Researcher: The surface this antibody Fv covers on a Campylobacter phage tail protein is mostly strands and loops, with hydrophobic side chains set among acidic ones.

The target is: MATQRVKNISYLARVELDLSEAEVSGDIFIIPSGAEILALNVEVAEAGDAGLKIDLGLNDSAEFFANDLTIDILGNHASSVVTTSTKESLINYTLSTNATQGKLIFRLHYFLPSEILAEY

The starting design is: VH: QVQLVESGGGLIQPGGSLRLSCAVSGFTRGIRGRTWVRQAPGKGLEWVSVIYPLEGPKYADSVVGRFTISRDNSKNTLYLQMNSLRAEDTAVYYCASSGPGGNHYRYLSYWGQGTLVTVSS VL: DIQMTQSPSTLSASVGDRVTITCRASQSIENDLAWYQQKPGKAPKLLIYDANKLASGVPSRFSGSGSGTEFTLTISSLQPDDFATYYCQQIYRLSHLTFGQGTKVDIK

Here is the predicted structure of the unmutated complex.
Amino acid sequence: MATQRVKNISYLARVELDLSEAEVSGDIFIIPSGAEILALNVEVAEAGDAGLKIDLGLNDSAEFFANDLTIDILGNHASSVVTTSTKESLINYTLSTNATQGKLIFRLHYFLPSEILAEY
Amino acid sequence: QVQLVESGGGLIQPGGSLRLSCAVSGFTRGIRGRTWVRQAPGKGLEWVSVIYPLEGPKYADSVVGRFTISRDNSKNTLYLQMNSLRAEDTAVYYCASSGPGGNHYRYLSYWGQGTLVTVSS
Amino acid sequence: DIQMTQSPSTLSASVGDRVTITCRASQSIENDLAWYQQKPGKAPKLLIYDANKLASGVPSRFSGSGSGTEFTLTISSLQPDDFATYYCQQIYRLSHLTFGQGTKVDIK
């Protein structure tokens, strides 16, 4: 029986979005091909406009990670989706309407299997 | 209504530097200059650079290490700093952007008129 | 690096003709393809996105088809305003957004 020794690299990314300056939709993170996406979370650090909601998507699938998360109240949301990127991919957001206030914090945890991403 | 306006082109000697600007005029919250595309006289379109707000800049192999894309969000202006210019960099340089609506951020729905850069001795 | 190859490089056509332009990718790009039109002295204009979806304000005589490695732009009945150069672009690789070399449609 052969033992393979591999080096896995885990990435923790954090970005803030000021809703008063936000586009209705946009990119949050770009991830490489073959990434194992383990967690994507949104913290509402400052409440958005009344009734404001957000979708979290992957590439052209706008609701892939989450749909209609409420962001007009302080709190946290976590996506239940765990997946592997099949190509260089964009994790993105879409707001239900233009925003004038609020602040979000996005946190992403993914890792890269050693055969794909041993060379950093 | 919405216009992307390039400026800063001109005649420069090989080895010189220029900075191109792209200003967005008219109101739009979701339309920002993001991409530079160039076209040499009589030739086709060549992608030069794109800037992703969080991931940062990406460059064509022909310009990496010589060109730097940047944005000033307070002025809604996209820049291209071009150093170590060569004759093959002679082209009309277009600023371009996607529209709002997330999933189509990569498609170039808005274009400026272009600014000519000529690199010649 | 994904190479995009258009054919033909040039074609001559008359008003009313059905015109077909092809674009081939060196590897699968799924449906991550756009078509642009450029008239002399003007900036390009987006025609088709996601391989087959018509951009806002583009006449319905334009259509796109294909997926994977082979794509087609069709003009069902060529109009005087359609004499231009057409470019495909792949957006599958977010770090390298390559264009095809272009197809010029000339008046016959």

Modeller: All the structures and effects here are model predictions, untested by experiment. HC and LC mark the binder's heavy and light chains, each numbered sequentially; residues without a chain label are the target's. Each mutant is built on and compared with the incumbent, the best design so far.

Researcher: What happens with HC R to K at position 29 and P to R at position 53?

Modeller: HC R29 hydrogen-bonds to the backbone of L19, S20, A22 and A99, while HC P53 rests on D27. The pair is predicted to strengthen binding and is kept. HC K29 still reaches S20 and A99, and HC R53 meets V15 and L17 and forms a backbone hydrogen bond with D27. Replacing proline may help that backbone engage, but neither substitution is isolated.

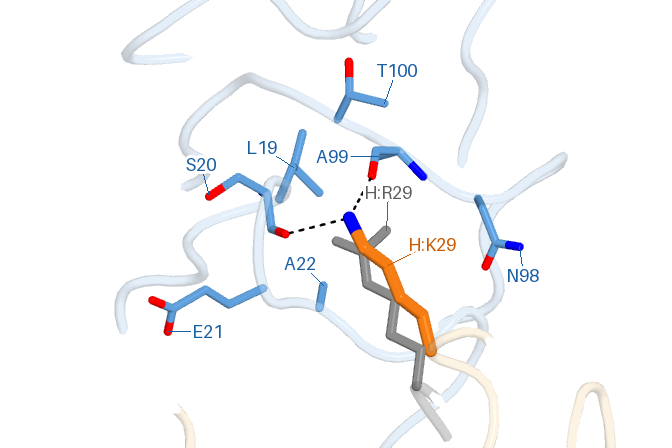
HC R to K at position 29 near S20, A22 and A99, with the old side chain gray, the new orange and target residues blue. Each close-up shows one of several predicted models, with close polar atoms joined by dashes; some don't hold up in repeat predictions, and the text doesn't count them.

Researcher: And HC E to A at position 55?

Modeller: The glutamate lies against I30. Alanine is predicted to strengthen binding and joins the incumbent. It touches F29 and I30 and makes a backbone hydrogen bond with D27. A small, uncharged residue probably suits this hydrophobic patch beside an aspartate.

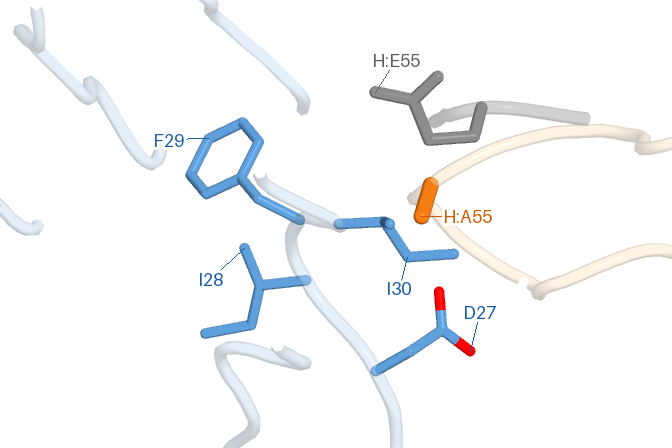
HC E to A at position 55, with D27, F29 and I30.

Researcher: What about HC Y to F at position 52 with LC Y to H at position 92?

Modeller: HC Y52 touches D27 and I30, and LC Y92 lies along K87. This mutant is predicted to weaken binding, so both tyrosines stay. The new rings keep those partners, and HC F52 adds L90, but LC L94 loses I30. The contacts offer no clear explanation.

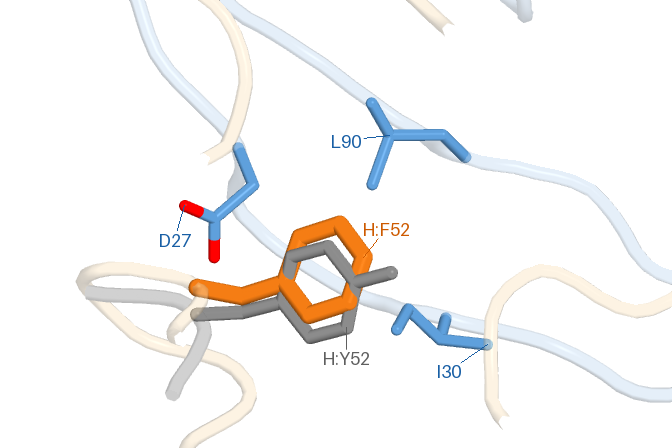
HC Y to F at position 52, with D27, I30 and L90.

Researcher: How about HC L to W at position 54 with LC Y to W at position 92?

Modeller: HC L54 nestles among V15, L17, D27, I28 and F106; LC Y92 contacts K87. Predicted binding weakens, and the incumbent stands. LC W92 retains K87, but HC W54 keeps only V15 and I28, suggesting it is too bulky for the leucine's niche.

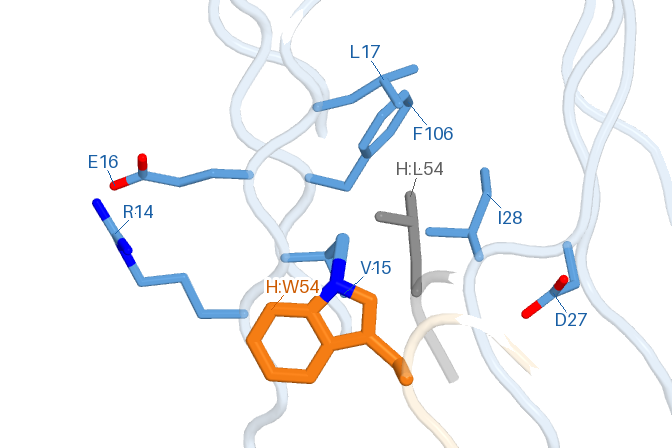
HC L to W at position 54, with V15, L17, I28 and F106.

Researcher: And HC A to K at position 55 with LC D to T at position 32?

Modeller: HC A55 engages D27, F29 and I30, while LC D32 forms a salt bridge with K87. Together the substitutions are predicted to weaken binding greatly and are dropped. No reliable bound arrangement emerges. Crowding the hydrophobic patch and losing the bridge are both plausible causes.

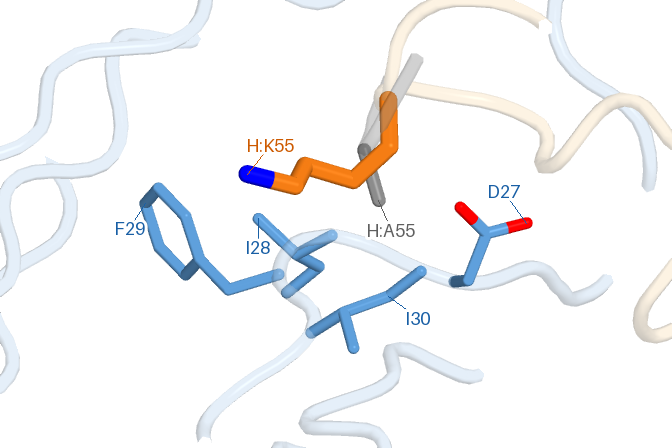
HC A to K at position 55, with D27, F29 and I30.

Researcher: What follows from HC R to K at position 34 and LC L to P at position 94?

Modeller: HC R34 pairs with E23. LC L94 touches I30, E88, S89 and L90, with a backbone hydrogen bond to E88. Binding is predicted to strengthen, making this the incumbent. HC K34 keeps the salt bridge, and LC P94 still covers I30, E88 and L90 without the hydrogen bond. New links from HC K29 to V24 and HC R32 to S25 and D27 may outweigh the contacts lost.

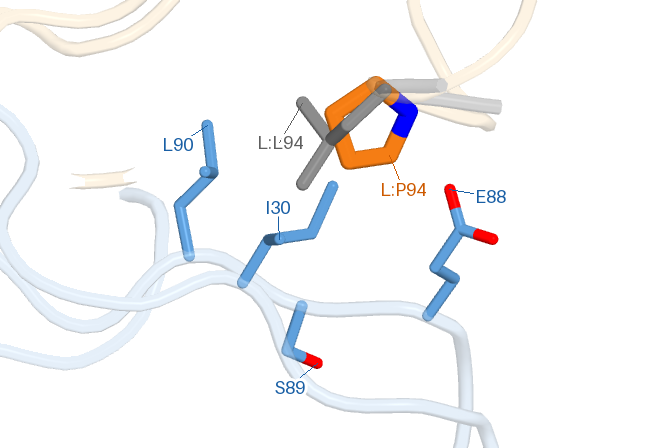
LC L to P at position 94, with I30, E88 and L90.

Researcher: And LC S to R at position 95?

Modeller: Serine hydrogen-bonds to E88 through backbone and side chain. Arginine is predicted to weaken binding, so serine stays. A salt bridge to E88 replaces those bonds, while HC R32 and HC R53 lose theirs to D27 and E23. The longer side chain may shift the whole interface.

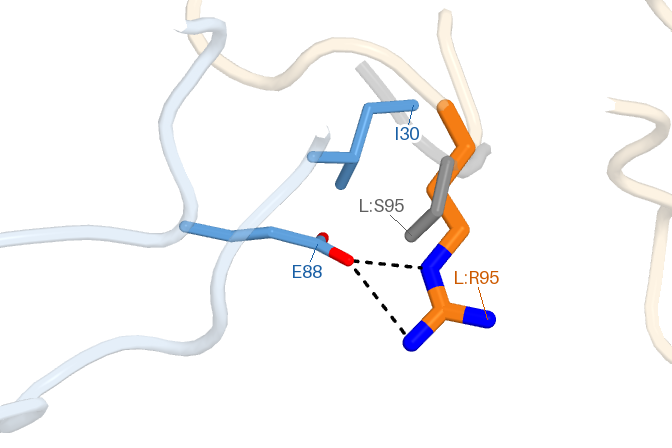
LC S to R at position 95, with I30 and E88.

Researcher: What about HC R to K at position 32 and R to N at position 53?

Modeller: HC R32 contacts S25, G26 and D27; HC R53 contacts E21, E23 and G26. Predicted binding is about the same, and neither is adopted. HC K32 only grazes the target, but HC N53 hydrogen-bonds to E23 and the D27 backbone, perhaps offsetting the lost salt bridges.

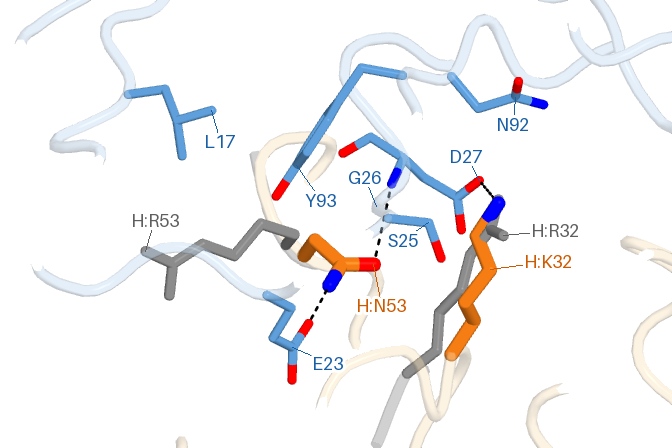
HC R to K at position 32 and R to N at position 53, with E23, S25 and D27.

Researcher: How do HC P to G at position 100, R to Q at position 106 and S to V at position 109 fare?

Modeller: HC R106 brushes L90, and the other two make no lasting contact. The trio is predicted to strengthen binding and carries forward. The new residues hardly engage the target either, though HC F27 gains N98 and HC K29 bonds to the S20 backbone. The effect may be indirect, through loop shape.

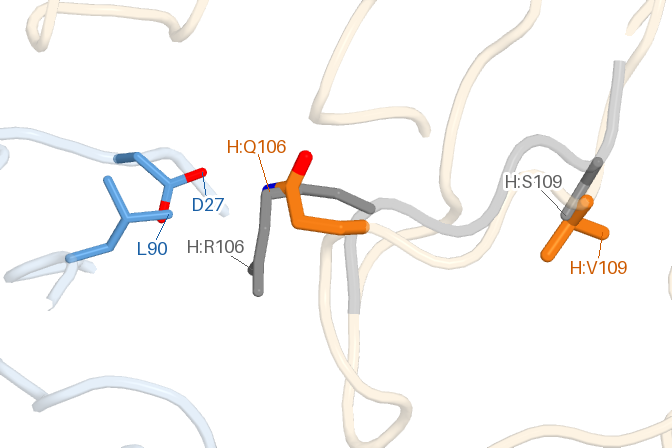
HC R to Q at position 106 and S to V at position 109, with D27 and L90.

Researcher: And HC H to P at position 104 with Y to K at position 105?

Modeller: HC H104 has no stable partner, while HC Y105 lies against N59, D60 and L90. The pair leaves predicted binding essentially unchanged, so the incumbent stays. Both new residues touch D60, and the lysine's salt bridge there may compensate for lost aromatic packing.

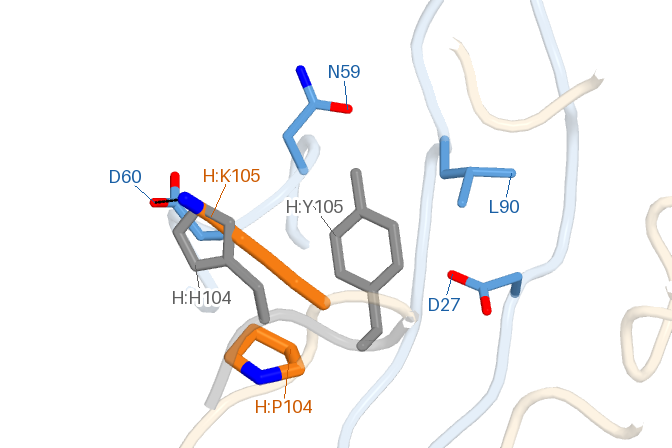
HC H to P at position 104 and Y to K at position 105, with N59, D60 and L90.

Researcher: What about HC G to K at position 101 with LC I to V at position 91?

Modeller: HC G101 skims S25, and LC I91 has no persistent target contact. Little change in binding is predicted, and neither is kept. The replacements are equally peripheral, which probably explains it.

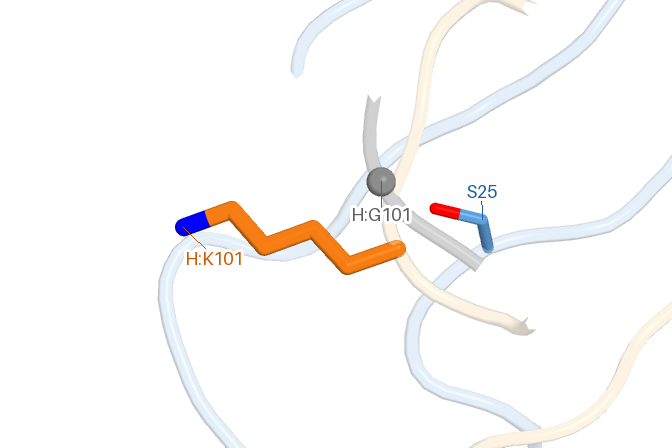
HC G to K at position 101, with S25.

Researcher: And HC H to P at position 104 alone?

Modeller: The histidine makes no sustained contact. Predicted binding holds level, and the incumbent remains. Proline finds no steady partner here either, suggesting this position contributes little.

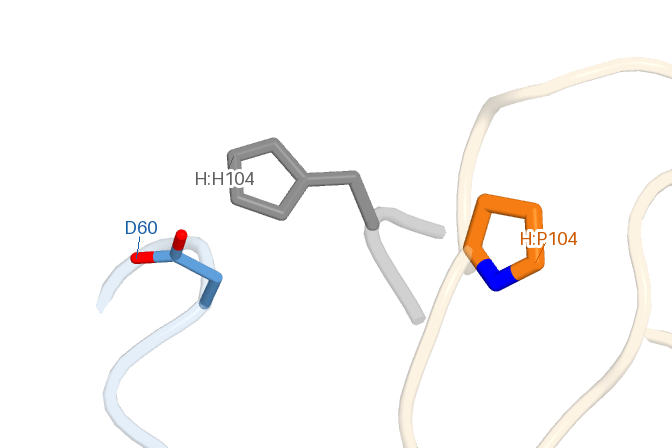
HC H to P at position 104, with D60.

Researcher: How about HC L to W at position 54 with LC P to K at position 94?

Modeller: HC L54 sits among V15, E16, L17, I28 and F106, and LC P94 covers I30, E88 and L90. Binding is predicted to weaken sharply, so both are discarded. The mutant cannot be placed with confidence. Disturbing two largely hydrophobic contacts at once may be responsible.

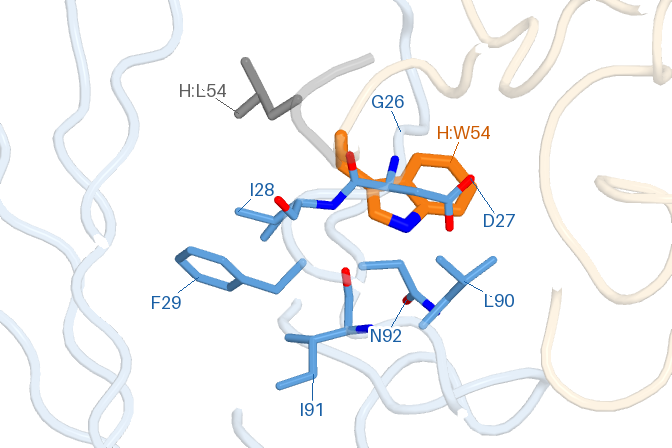
HC L to W at position 54, overlaid on the earlier design's pose, with D27, I28, F29 and L90.

Researcher: And HC Y to S at position 52 with L to D at position 54?

Modeller: HC Y52 touches D27 and L90; HC L54 fills its niche and pairs with the D27 backbone. This mutant is predicted to weaken binding severely and is set aside. HC S52 scarcely reaches the target, HC D54 meets only F29, and HC K34 loses E23. Removing a ring and putting charge at a hydrophobic site probably undermines the packing.

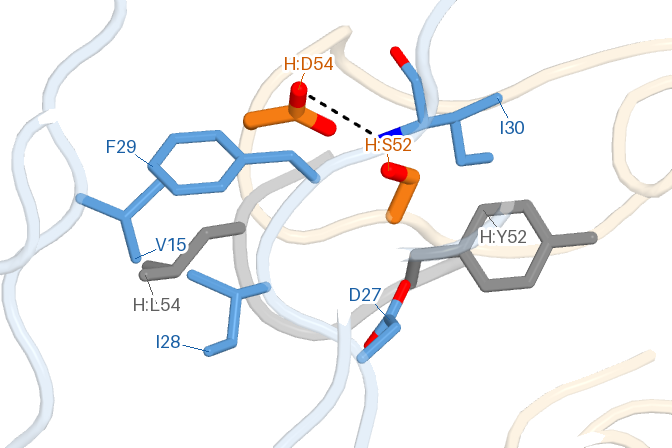
HC Y to S at position 52 and L to D at position 54, with the old binder overlaid on the new pose, near D27, F29 and I30.

Researcher: Which design is best overall?

Modeller: The ninth mutant, predicted to bind far more strongly than the start. It carries HC K29, K34, R53, A55, G100, Q106 and V109, plus LC P94.

Its sequence is: VH: QVQLVESGGGLIQPGGSLRLSCAVSGFTKGIRGKTWVRQAPGKGLEWVSVIYRLAGPKYADSVVGRFTISRDNSKNTLYLQMNSLRAEDTAVYYCASSGGGGNHYQYLVYWGQGTLVTVSS VL: DIQMTQSPSTLSASVGDRVTITCRASQSIENDLAWYQQKPGKAPKLLIYDANKLASGVPSRFSGSGSGTEFTLTISSLQPDDFATYYCQQIYRPSHLTFGQGTKVDIK

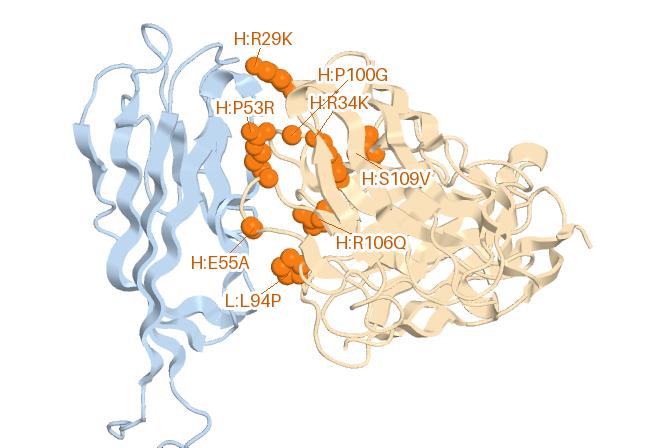
The final complex, with the target pale blue, the binder pale orange and side chains differing from the start as orange spheres.

Researcher: What does this target want from a binder?

Modeller: The predictions favor a closely fitted hydrophobic centre: leucine at HC 54 against V15, L17, I28 and F106, a small neutral residue at HC 55 beside F29 and I30, and HC Y52 and LC P94 over L90. Complementary charges surround it. HC K34 and HC R53 meet E23, HC R32 meets D27, LC E30 and LC D32 meet K87, and LC R93 meets E88. HC K29 and LC S95 add hydrogen bonds, while HC 101 and 104 appear tolerant.

They disfavor glutamate at HC 55 and arginine at LC 95, despite the latter's salt bridge. Tryptophan or aspartate at HC 54, lysine at HC 55 or LC 94, and replacing HC Y52, LC D32 or LC Y92 also look risky, though that evidence comes only from paired substitutions.